The target was a STAS domain-containing protein from Micrococcales: MTLNTHRRGPVRVLDAPDGHDVIIEGRLDVHTVPDIRDAIHAVINEGPGELRLHLGDAEIGDATGLGVIVHLHRRATRAERRLLLVDASDRTTRLLRGCRLERILAPRHPVSDGVTVAPLTA

The starting binder was a nanobody of 122 residues: DVQLVESGGGLVQPGGSLRLSCAASGFTSSLRAMGWFRQAPGKEREFIGAIKLDSFVAFYAVSEKGRFTISRDNSKNTLYLQMNSLRPEDTAVYYCAANSEGSLKNEKFGYWGQGTLVTVSS

The site lay mainly along the target's strands, from Arg12 to Ala16 and from Asp21 to Glu25, with Pro17 and Asp57 in loops. The nanobody, numbered sequentially here rather than by an antibody scheme, met it with both framework and loops. Framework residues Tyr60 and Val62 paired backbone to backbone with target Asp15 and Val13, while Phe47 rested on target Arg12 and Leu14. CDR2 contributed Phe59, and CDR3 contributed Leu104, Lys105 and Asn106.

All the structures and binding outcomes that follow were computed, not measured. Each round was compared with its parent, the best design up to that point.

Round one combined A58Y and F59Y in CDR2 and was predicted to diminish binding. In the parent, Ala58 had grazed target Asp15, Ala16 and Pro17, while Phe59 lay across target Leu14, Asp15, Ala16, Asp21 and Ile23. The double tyrosine variant could not be placed reliably, and this round alone could not apportion the blame.

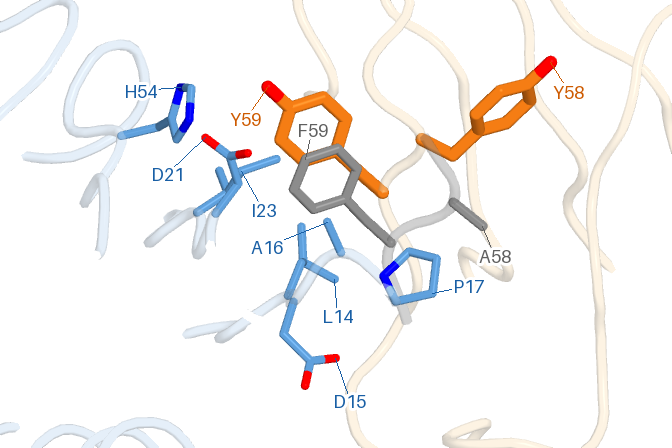
A58Y and F59Y are shown with old side chains in gray, new ones in orange, and target residues including Leu14, Pro17 and Ile23 in blue. These views use one predicted model apiece and draw its polar contacts as dashes; some don't hold up in repeat predictions, and the text doesn't count them.

Round two made F59Y alone, and it ranked lower. Phe59's seat on the target gave way to an uncertain pose. Tyrosine adds only a hydroxyl, so a plausible reading is that a polar group was costly to bury near target Leu14, Ala16 and Ile23.

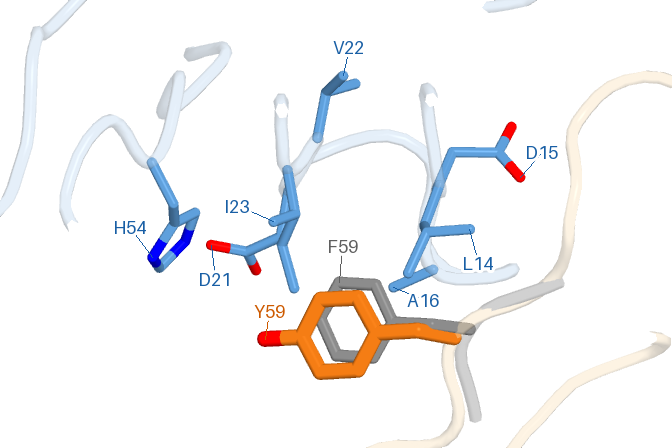
F59Y is shown among target residues including Leu14, Ala16, Ile23 and His54.

In round three, the CDR2 replacement D54E was predicted to be harmless, though no improvement, and the parent stayed. Neither acid kept a steady contact with the target. Elsewhere, binder Lys105 gained contact with target Glu25, while binder Lys65 lost its salt bridges to target Asp15 and Glu46.

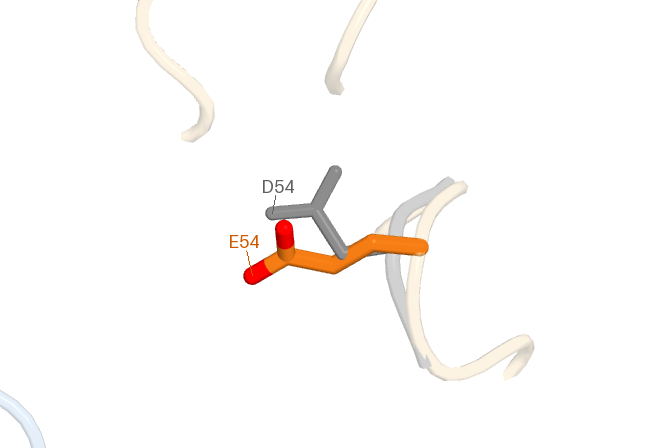
D54E is shown with the old binder laid onto the new pose and no target residue close enough to draw.

Round four, K105Y in CDR3, was predicted to be harmful. Lys105 had leaned against target Asp57, and with tyrosine no dependable complex emerged. A rigid, bulky ring may have fitted poorly at this acidic part of the site.

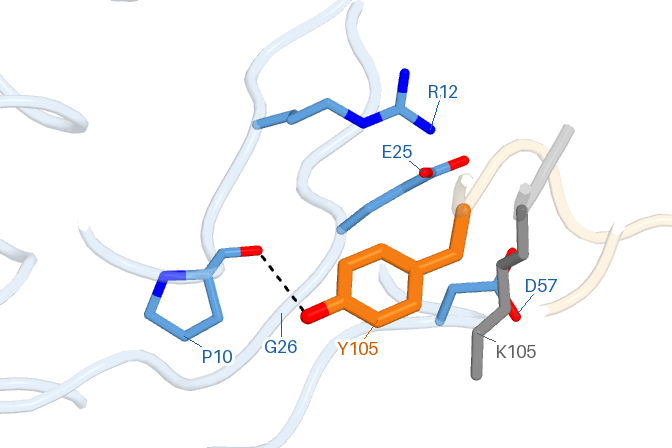
K105Y is shown near target residues including Arg12, Glu25 and Asp57.

F59I, in round five, ranked lower than the parent. The variant's placement was too uncertain to read contacts from. Isoleucine is hydrophobic too, but smaller and branched, which suggests that spanning the target from Leu14 to Ile23 called for phenylalanine's broad, flat ring.

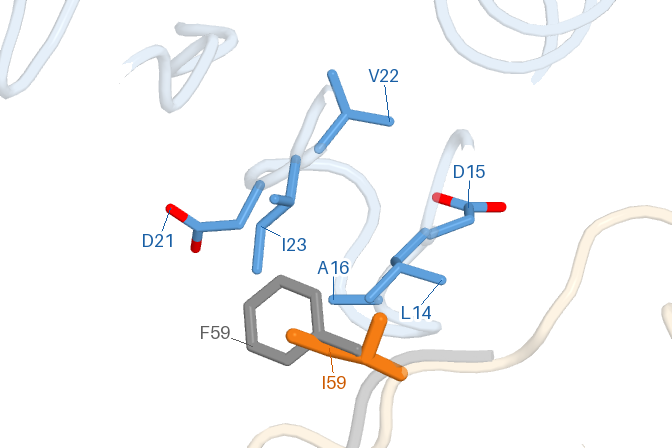
The F59I variant is laid onto the earlier design's pose, beside target residues including Leu14, Asp21 and Ile23.

Round six brought N106D in CDR3, which was predicted to boost binding. Asn106 had made a hydrogen bond to target Arg12, and Asp106 made a salt bridge to it instead. Binder Lys105 also picked up contact with target Glu25. Aspartate has nearly the shape of asparagine, so the likely benefit was a negative charge placed opposite the arginine without added bulk. This variant became the parent.

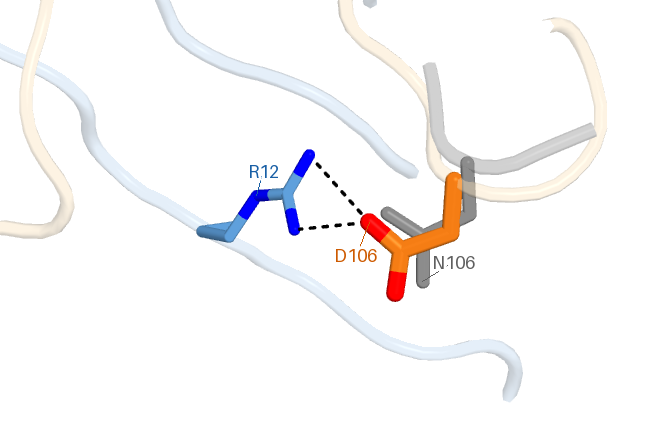
N106D is shown with target Arg12.

In round seven, S103K in the same loop was predicted to be damaging. Ser103 had formed a hydrogen bond with target Asp57, whereas the lysine variant found no convincing pose. Lysine might seem a natural partner for aspartate, but its long chain probably could not fit where a short hydroxyl already reached.

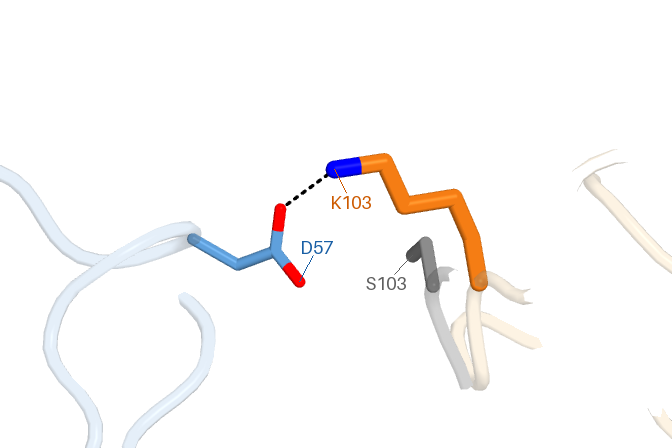
S103K is shown with target Asp57.

Round eight, K52N in CDR2, ranked far lower. Lys52 had only brushed target Ile23, yet with asparagine the binder could no longer be positioned with confidence. So light a contact does not explain so large a drop, although the lysine may have helped shape the binder's own loops.

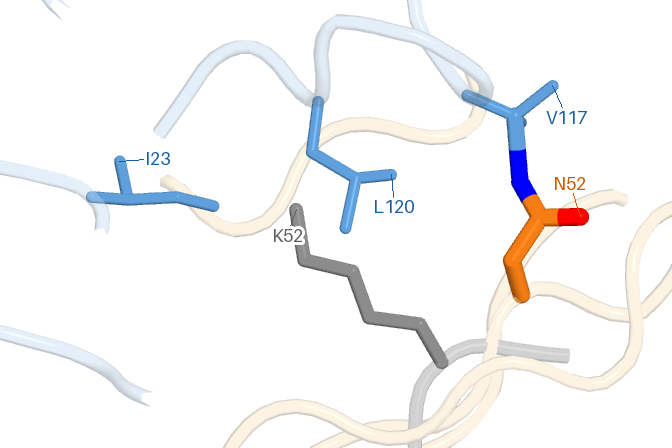
K52N is shown with target Ile23, Val117 and Leu120.

Round nine paired E101T with K105V in CDR3, and together they were predicted to be advantageous. Position 101 had no lasting target contact before or after. Val105 kept what lysine had, a backbone hydrogen bond to target Glu25 and packing against target Glu25 and Asp57. A positive charge thus seemed dispensable there, but the unchanged contacts did not explain the gain or credit either replacement. Both were carried forward.

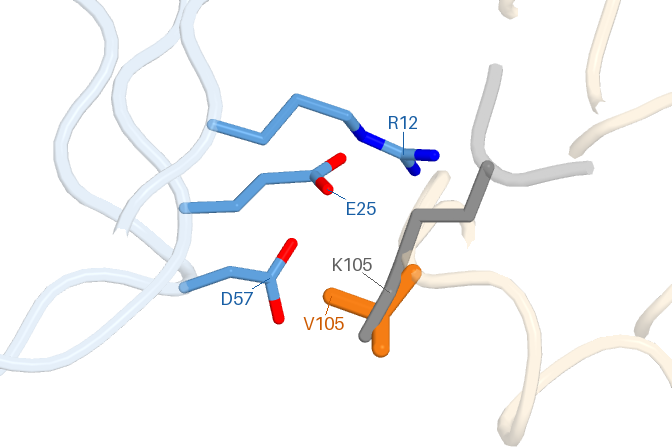
K105V is shown with target Arg12, Glu25 and Asp57.

V57Y, in round ten, was predicted to diminish binding sharply. Val57 in CDR2 had sat against target Asp21, and the tyrosine variant yielded no trustworthy arrangement. The space that held a compact valine was perhaps too tight for an aromatic ring.

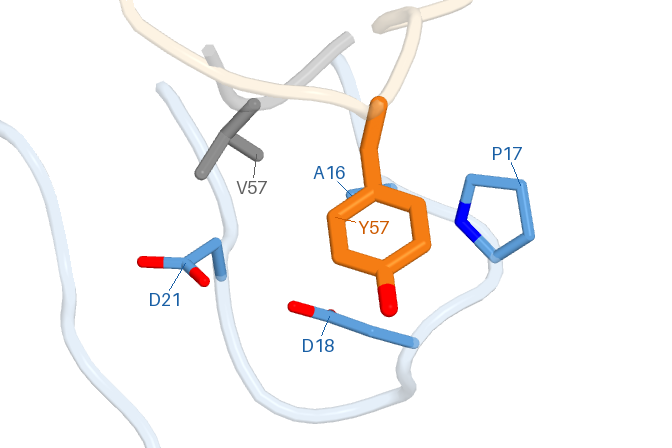
V57Y is shown with target Ala16, Pro17, Asp18 and Asp21.

Round eleven made the neighboring replacement F56G, which was predicted to be helpful. Neither residue held a steady contact with the target, so the interface offered no direct explanation. Glycine may have let CDR2 turn more comfortably, or the loop may have benefited from shedding a large ring. Gly56 joined the parent.

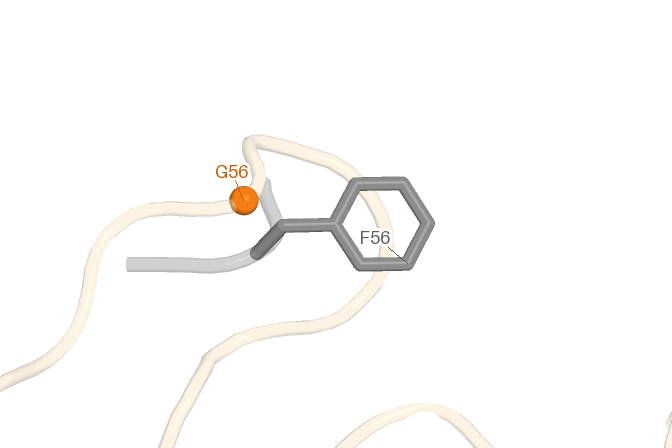
F56G is shown with no target residue near enough to draw.

In round twelve, A58V was predicted to be tolerated, ranking about level with the parent, and was not kept. Like alanine, valine only skimmed target Asp15, Ala16 and Pro17. The extra hydrophobic bulk apparently found nothing more to grip.

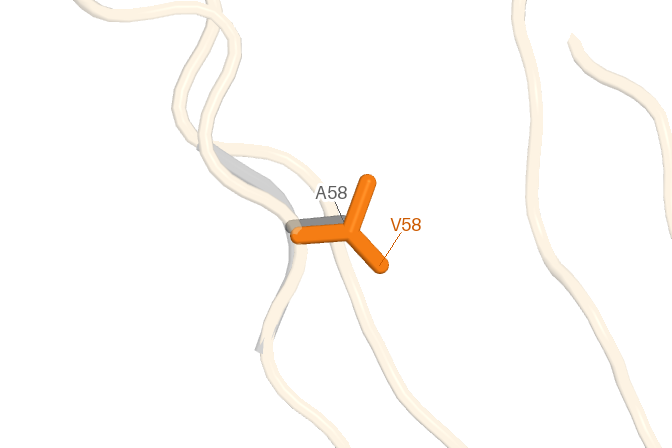
A58V is shown with no target residue in drawing range.

Round thirteen tried F59Y on the current parent, and it was predicted to be harmful. Tyr59 still touched target Leu14, Ala16, Asp21 and Ile23, but lost phenylalanine's packing against target Asp15, Val22 and His54. It made a hydrogen bond to that histidine instead, and the pose shifted. The new bond seemingly did not repay the disturbed fit.

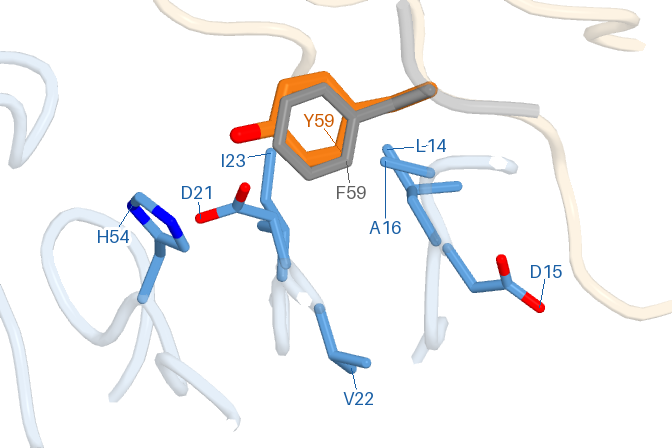
F59Y is shown with target residues including Asp15, Val22 and His54.

Round fourteen combined A58P with V105K and ranked lower. Pro58 settled against target Pro17, which alanine had only grazed. Lys105 still touched target Glu25 and Asp57, but the backbone hydrogen bond to Glu25 was gone and the binder had moved. Proline's constrained backbone, the returning lysine or both could have been responsible.

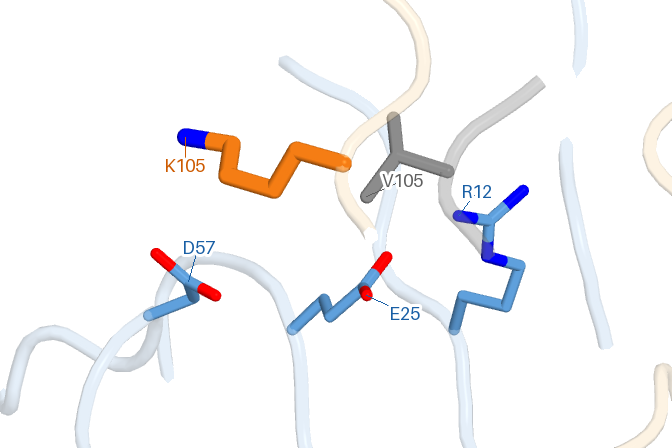
V105K is shown with target Arg12, Glu25 and Asp57.

In round fifteen, A58D ranked higher and became the parent. Asp58 traded alanine's glancing contacts with target Asp15, Ala16 and Pro17 for firmer packing on Pro17. That may have helped, since valine had achieved neither the packing nor a gain. However, proline had made the same contact in a losing pair, and no salt bridge appeared to explain a preference for an acid.

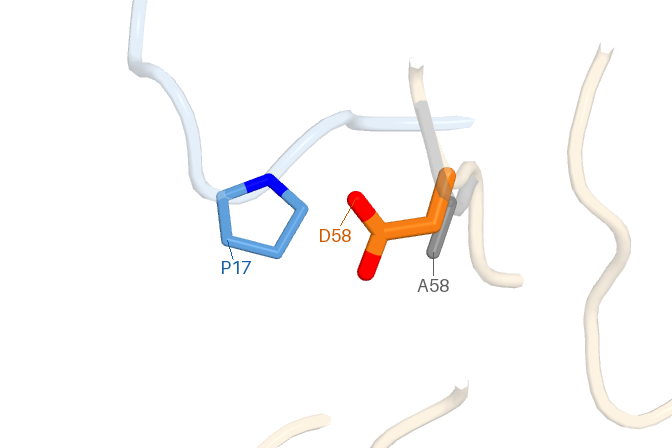
A58D is shown with target Pro17.

Round sixteen made D58Y and F59Y together, which was predicted to be damaging. Tyr58 fell back to faint contact with target Asp15, Ala16 and Pro17, and Tyr59 lost phenylalanine's hold on target Val22 and His54. Binder Val57 also came away from target Asp21. Because F59Y had ranked lower by itself, Tyr58's share remained unknown.

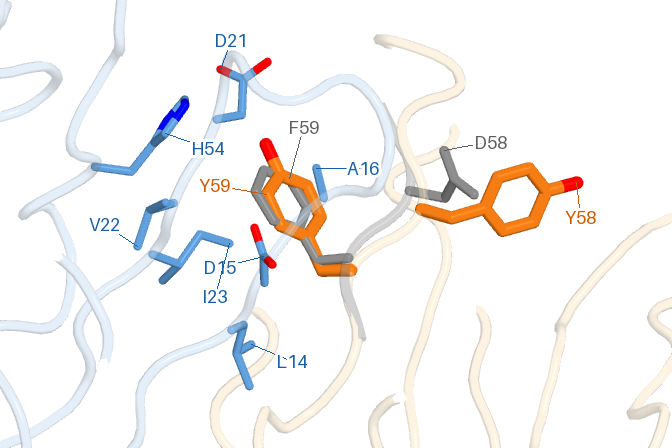
D58Y and F59Y are shown with target residues including Ala16, Asp21, Val22 and His54.

The best design overall was therefore that of round fifteen, carrying F56G, A58D, E101T, K105V and N106D. It ranked far higher than the start, and its interface was predicted with confidence.

Its sequence was: DVQLVESGGGLVQPGGSLRLSCAASGFTSSLRAMGWFRQAPGKEREFIGAIKLDSGVDFYAVSEKGRFTISRDNSKNTLYLQMNSLRPEDTAVYYCAANSTGSLVDEKFGYWGQGTLVTVSS

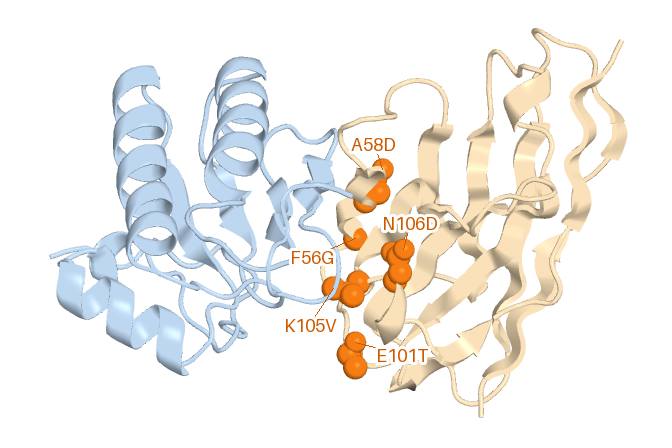
The whole final complex is shown with the target in pale blue, the binder in pale orange, and side chains that differ from the start as orange spheres.

So what did this target want from a binder? At the center, the predictions favored phenylalanine at binder position 59, lying across target Leu14, Ala16, Asp21, Val22, Ile23 and His54. Around it, binder Phe47 and Leu104 also covered target Leu14, and binder Tyr60 and Val62 paired with the target's strand, although none of those four was varied. Binder Lys65 bridged to target Asp15 and Glu46, but one variant lost those bridges without ranking lower.

In CDR3, the predictions favored short, well-matched side chains: aspartate at 106 for target Arg12, serine at 103 for target Asp57, and valine at 105, supported only in company with threonine at 101. In CDR2, they favored keeping Lys52 and a compact Val57, with glycine at 56 and aspartate at 58. They disfavored tyrosine at binder positions 57, 59 and 105, isoleucine at 59, lysine at 103 and asparagine at 52.